User: A lone tryptophan sits in the site this nanobody is modelled against, on the putative pre-16S rRNA nuclease from Candidatus Kinetoplastibacterium.

The target sequence is: MHVMIEEVILSFDFGIKKIGVALGNTLTFESRPLEIIRSEKNSVRFDRIDFLLREWGVDHVIIGLPLNKDGSDQEMTSRCRRFANQIKGRFNVKVDFIDERYSSIEAQALLSKNDILEDAVAAAVILKDYLINIKNDLYSR

The starting nanobody is: EVQLVESGGGLVQAGESLRLSCAASGSLSDGLLVGWYRQPPGKQREGVAAITSFGNPEYAESVKGRFAISKANAKNTVYLQMNSLRPEDTAVYYCKVLNLFKGYWGQGTQVTVSS

How do the two meet?

Model: That tryptophan, target W56, joins L23, R32, P33 and L34 around the binder's F54, in CDR2. Binder L33 and T52 lie against target P33 and L117, while binder T52 and N56 hydrogen-bond to the backbone of target L34. The site also has charged residues, including E35, R38 and D115. Numbering runs sequentially along each chain and follows no antibody scheme.

All structures and binding effects here are computed estimates that only experiments could confirm. Each variant is built on the template, meaning the best design so far, and compared with it.

User: What does E58D do in CDR2?

Model: It is predicted to boost binding. The glutamate forms a salt bridge with target R38 and rests against L117. Aspartate keeps both contacts and adds target I116, so the shorter acid may fit more snugly while supplying the same charge. E58D enters the template.

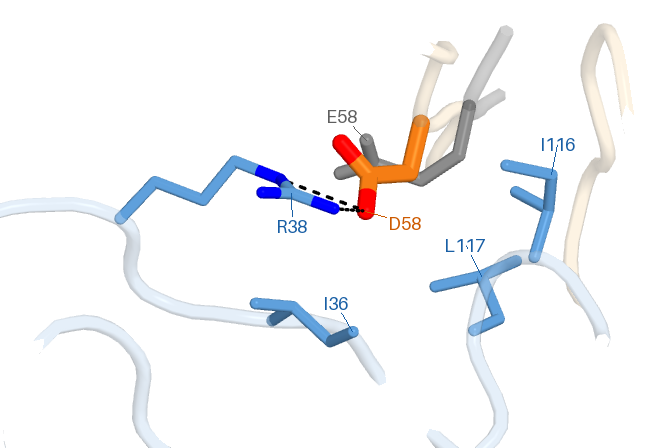
E58D is shown with the old side chain in gray, the new one in orange, and target I36, R38, I116 and L117 in blue. These views use one predicted model apiece and draw its polar contacts as dashes; some don't hold up in repeat predictions, and the text doesn't count them.

User: How about L33V+F54L, in CDR1 and CDR2?

Model: The pair is predicted to destabilize the complex severely. In the template, binder L33 meets target L117 and V121, and F54 fills the patch beside target W56. The variant has no reliable placement from which to read new contacts. Both replacements are smaller and may leave gaps, though their effects cannot be separated.

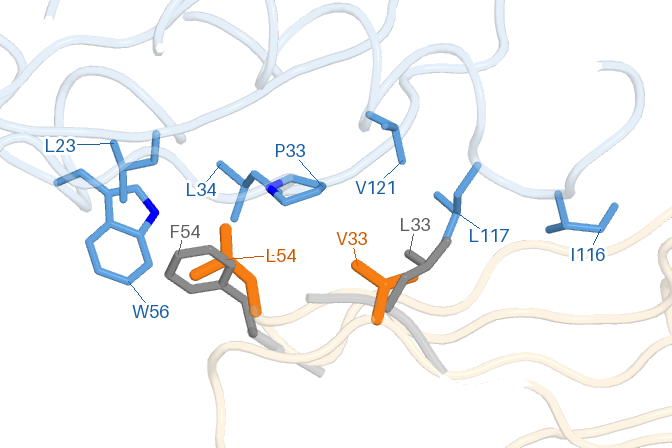
L33V+F54L is laid onto the template's pose, near target L23, W56, L117 and V121.

User: And L33K?

Model: It is expected to hurt badly. Leucine covers the nonpolar side chains of target L117 and V121, whereas the lysine variant finds no dependable binding position. A likely reason is the cost of taking a charged group out of water and burying it against hydrocarbon.

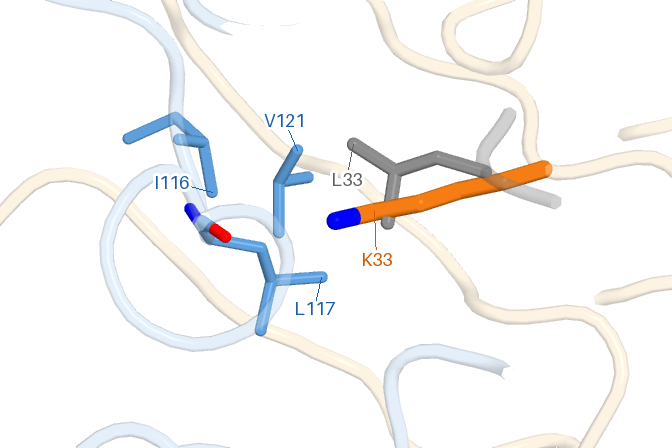
L33K is overlaid on the template's pose beside target I116, L117 and V121.

User: What about L33K+F101L, which brings in CDR3?

Model: This too is predicted to diminish binding sharply. Binder F101 only grazes target L110, while L33 sits on target L117 and V121. The variant's orientation is uncertain, and since L33K alone already does great damage, little can be learned about F101L.

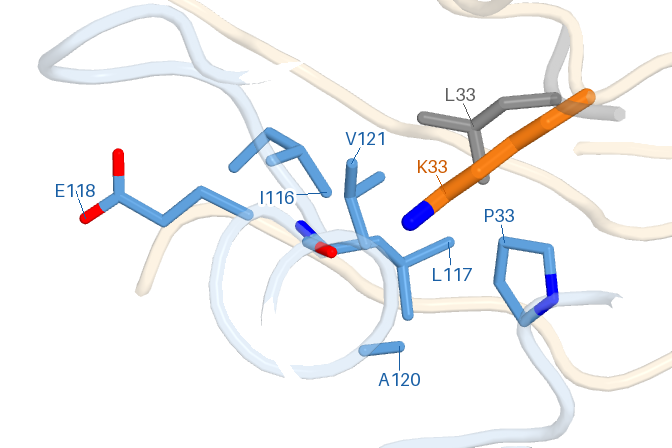
L33K from this pair is placed on the template's pose, with target P33, L117, E118 and V121.

User: How does F54Y+N56L fare in CDR2?

Model: It is predicted to destabilize the complex greatly. Tyrosine adds a hydroxyl to the ring lying against target L23 and W56, and leucine cannot make asparagine's side-chain hydrogen bond to the target L34 backbone. No trustworthy arrangement emerges. The hydroxyl may suit that largely nonpolar patch poorly, but neither mutation is isolated.

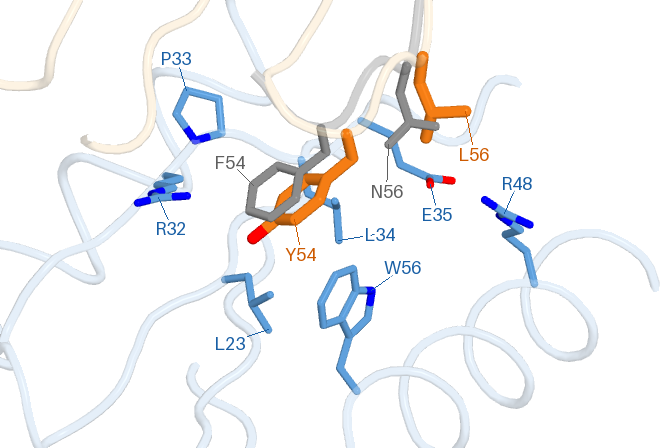
F54Y+N56L appears with target L23, L34, E35 and W56.

User: What happens with L32K in CDR1?

Model: That mutation is expected to hurt a great deal. Binder L32 rests on target R32 and P33, and with lysine the nanobody cannot be placed with confidence. Plausibly, it gives up nonpolar contact with the proline and brings a positive charge close to the arginine. The template still carries only E58D.

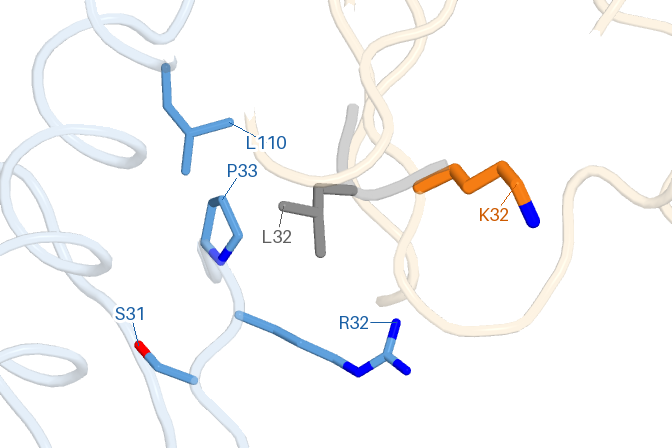
L32K is superimposed on the template's pose near target S31, R32 and P33.

User: And L98R in CDR3?

Model: It is predicted to boost binding strongly. Leucine makes nonpolar contacts with target L110 and V121. Arginine instead hydrogen-bonds to target S112 and forms a salt bridge with D115, while binder L100 gains contact with target P33 and A124. The long, positively charged side chain appears to reach polar partners that leucine cannot use, perhaps settling the loop as well. L98R joins E58D in the template.

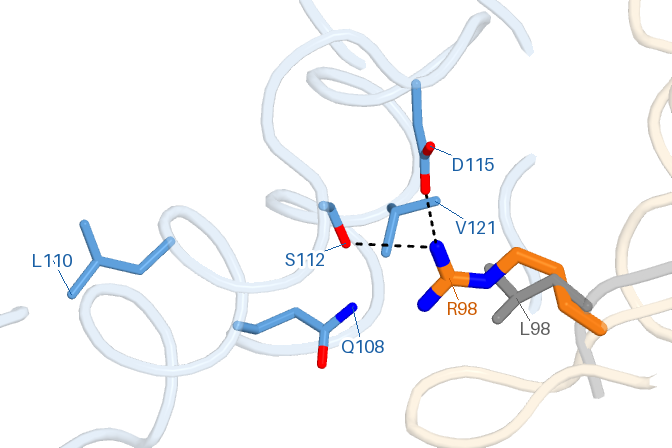
L98R is shown among target Q108, L110, S112, D115 and V121.

User: What comes of I51W+F101E, in CDR2 and CDR3?

Model: Together they are predicted to diminish binding markedly. Binder residue 51 only brushes target L117 before and after, and glutamate at 101 loses phenylalanine's faint contacts with target S104, Q108 and V125. However, the whole nanobody shifts, parting binder L33 from target V121, T52 from target L117, and F54 from target L23. The bulky tryptophan might distort CDR2, but the mutated residues' own contacts do not explain the result.

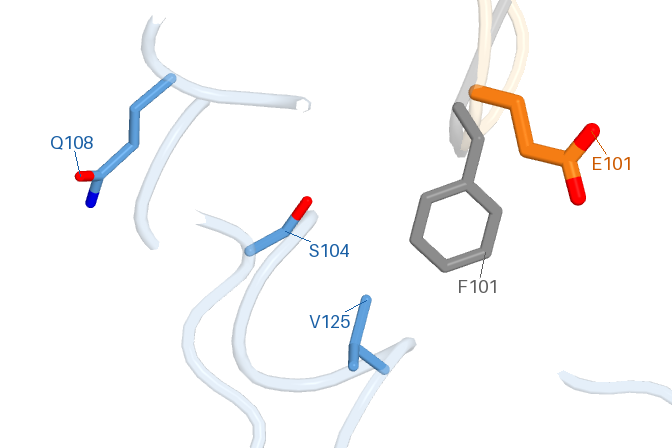
F101E from this pair appears with target S104, Q108 and V125.

User: What does D58Y do?

Model: It is expected to hurt substantially. Tyrosine lies against target E35, I36 and L117 and hydrogen-bonds to the I36 backbone, but it gives up the R38 salt bridge and the I116 contact. Binder L33, T52 and N56 also lose their packing against target V121, L34 and E35, respectively. The ring's new contacts apparently cannot repay the lost charge pair and the disturbance elsewhere, so D58 stays.

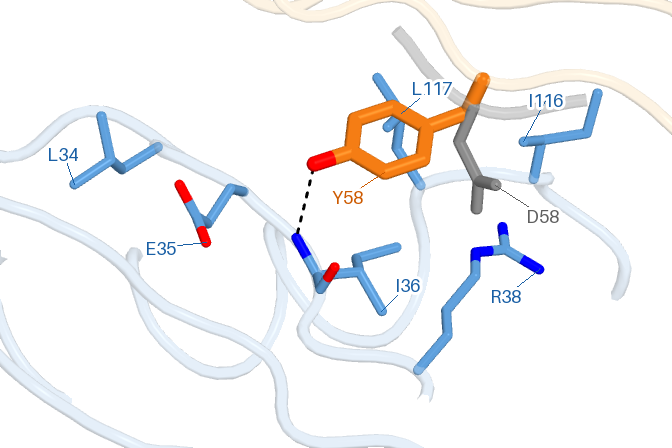
D58Y is drawn with target E35, I36, R38, I116 and L117.

User: How about N56D?

Model: This is predicted to destabilize the complex severely. Asparagine hydrogen-bonds to the target L34 backbone and lies next to E35, while the aspartate variant has no well-defined position on the target. The two side chains are nearly the same shape, which points to repulsion between the new negative charge and target E35.

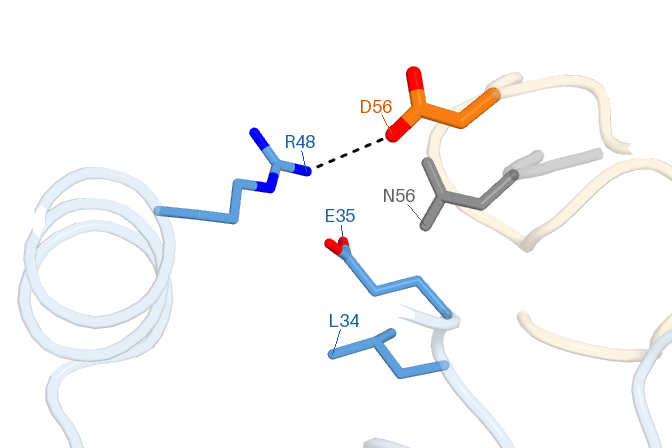
N56D is shown beside target L34, E35 and R48.

User: And N56I at the same position?

Model: Binding is predicted to stay about the same. Isoleucine loses the hydrogen bond but settles against target L34 and E35. That suggests the bond is replaceable, with nonpolar contact making up the difference. The template keeps N56.

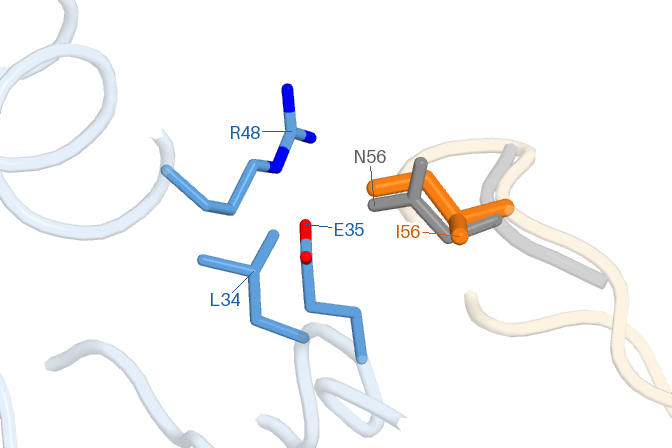
N56I is shown beside target L34, E35 and R48.

User: What about N56H?

Model: It is expected neither to help nor to hurt appreciably. Histidine contacts target L34 and E35, and hydrogen-bonds to E35 in place of the L34 backbone. This looks like an even trade, and the template is unchanged.

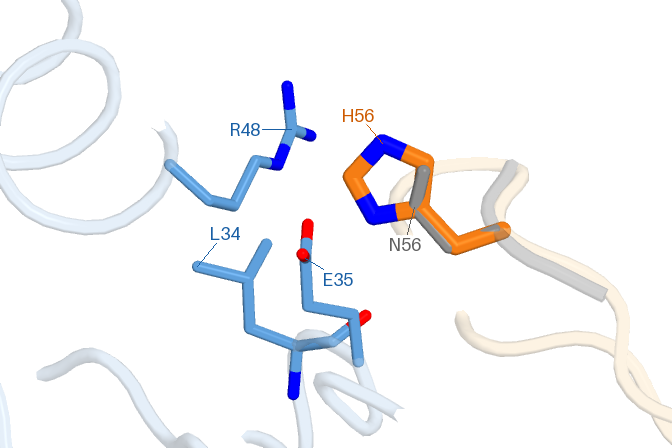
N56H is shown beside target L34, E35 and R48.

User: How does L33R+T52V fare, across CDR1 and CDR2?

Model: The combination is predicted to diminish binding drastically. Binder L33 lies on target P33, L117 and V121, a surface that probably resists a charge. Valine resembles threonine in shape but lacks the hydroxyl with which binder T52 can bond to the target L34 backbone. No credible bound arrangement results, and either mutation or both could be responsible.

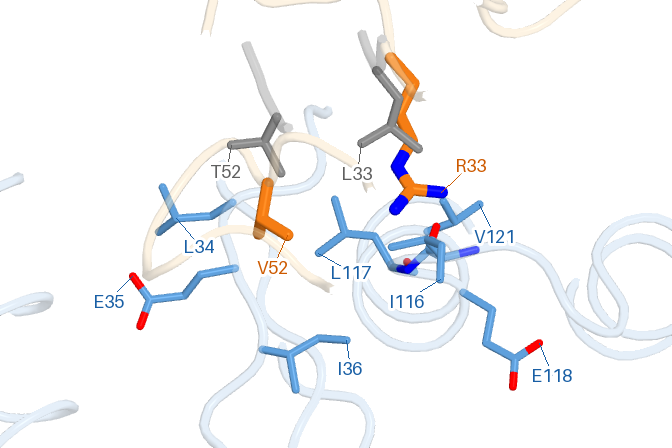
L33R+T52V is laid onto the template's pose, near target L34, L117 and V121.

User: What happens with R98I?

Model: It is expected to hurt greatly. Isoleucine touches target L110 but loses arginine's hydrogen bond to S112 and salt bridge with D115. Binder L33, T52 and L100 also come away from target V121, L117 and P33, respectively, although binder S29 gains a backbone hydrogen bond to target R32. With both leucine and isoleucine trailing arginine, the polar contacts seem to be what counts here.

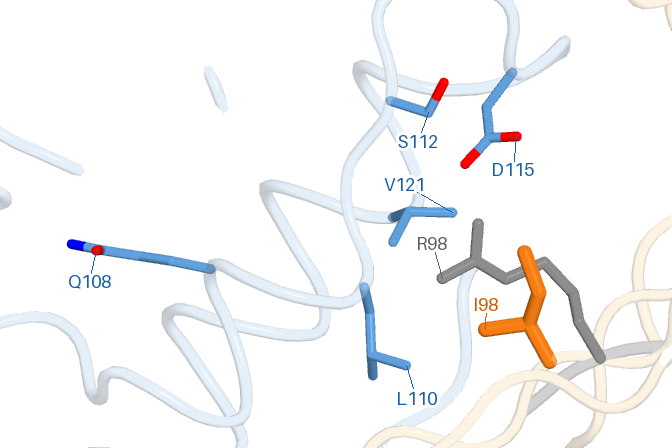
R98I is drawn among target L110, S112, D115 and V121.

User: And N56M+F101E?

Model: This pair is predicted to stabilize the complex. Methionine trades asparagine's hydrogen bond for packing along target L34 and E35. Glutamate at 101 has no persistent partner, where phenylalanine skims target S104, Q108 and V125. A flexible methionine may fit the target strand well, or glutamate may suit an exposed position, but neither is tested alone. Both enter the template, which also hints that I51W is the main problem in I51W+F101E.

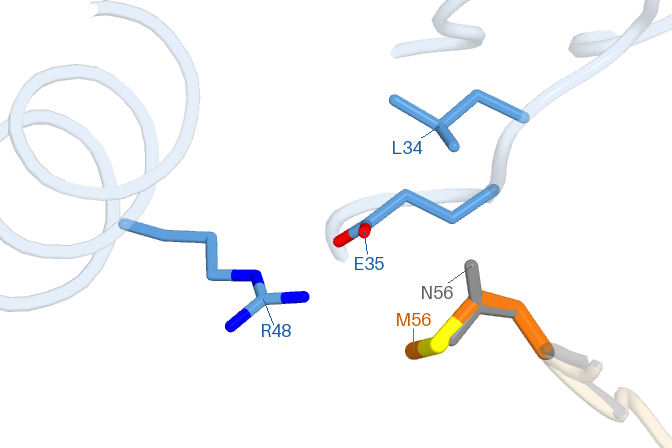
N56M from this pair appears with target L34, E35 and R48.

User: What does L32K+F54Y do?

Model: It is predicted to destabilize the complex heavily. Binder L32 and F54 both contact target R32 and P33 in the template, and the variant's placement is too uncertain to describe. L32K is already damaging by itself on an earlier template, so tyrosine's own effect remains unresolved.

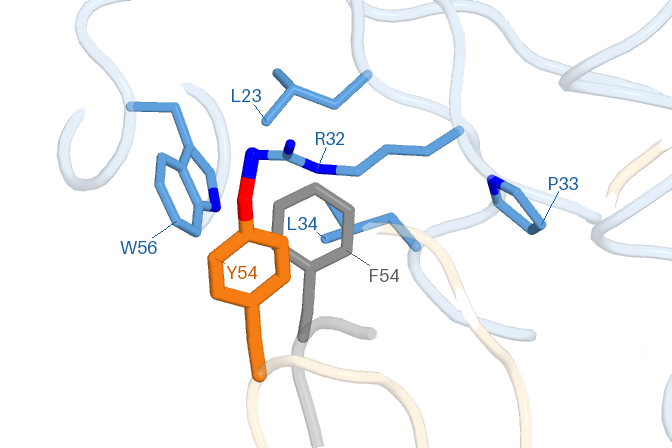
F54Y from this pair is shown with target L23, R32, P33, L34 and W56.

User: How about F54P?

Model: It is predicted to diminish binding steeply. Proline removes the aromatic ring that spans target L23, R32, P33, L34 and W56, and no convincing binding position remains. Emptying that patch is a likely cause, though proline could also bend the CDR2 backbone. The template keeps F54.

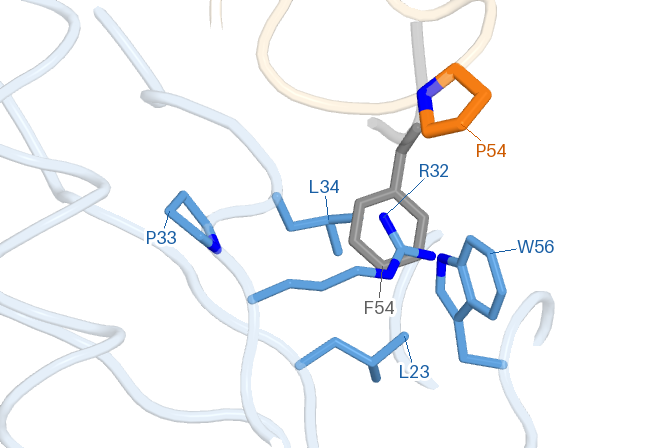
F54P is shown with target L23, R32, P33, L34 and W56.

User: Which design comes out best overall?

Model: The one carrying N56M+E58D+L98R+F101E. It is predicted to bind far better than the starting nanobody, and its interface is modelled with confidence.

Its sequence is: EVQLVESGGGLVQAGESLRLSCAASGSLSDGLLVGWYRQPPGKQREGVAAITSFGMPDYAESVKGRFAISKANAKNTVYLQMNSLRPEDTAVYYCKVRNLEKGYWGQGTQVTVSS

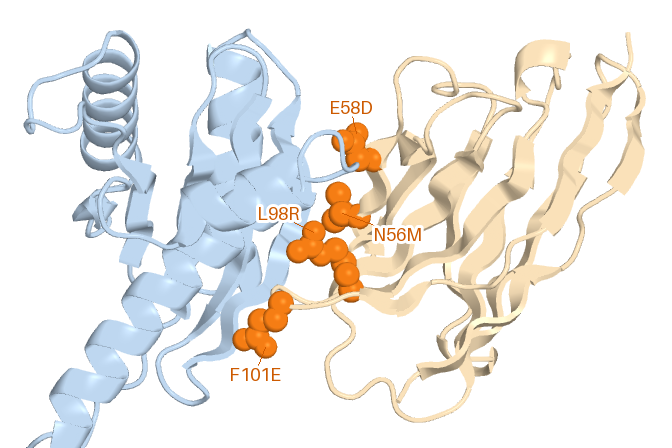
The whole final complex shows the target in pale blue and the binder in pale orange, with the side chains of N56M+E58D+L98R+F101E as orange spheres.

User: So what does this target want from a binder?

Model: The predictions favor a nonpolar center flanked by matched charges. In the center, binder F54 fills the patch by target W56, L32 covers target R32 and P33, and L33 covers target P33 and L117. Binder T52 adds a hydrogen bond to the target L34 backbone, and L100 rests on target P33, A124 and K128.

On the flanks, they favor a short acid at binder position 58, facing target R38, and arginine at 98, reaching target S112 and D115. Position 56 is more tolerant, accepting asparagine, isoleucine or histidine, as well as methionine alongside F101E. Position 101 appears to need no steady target contact.

The changes predicted to be costly are lysine at binder 32 or 33, proline at 54, aspartate at 56 beside target E35, and trading the salt bridges at 58 and 98 for uncharged bulk. Leucine and tyrosine at 54 also call for caution, though they appear only in combination with other mutations.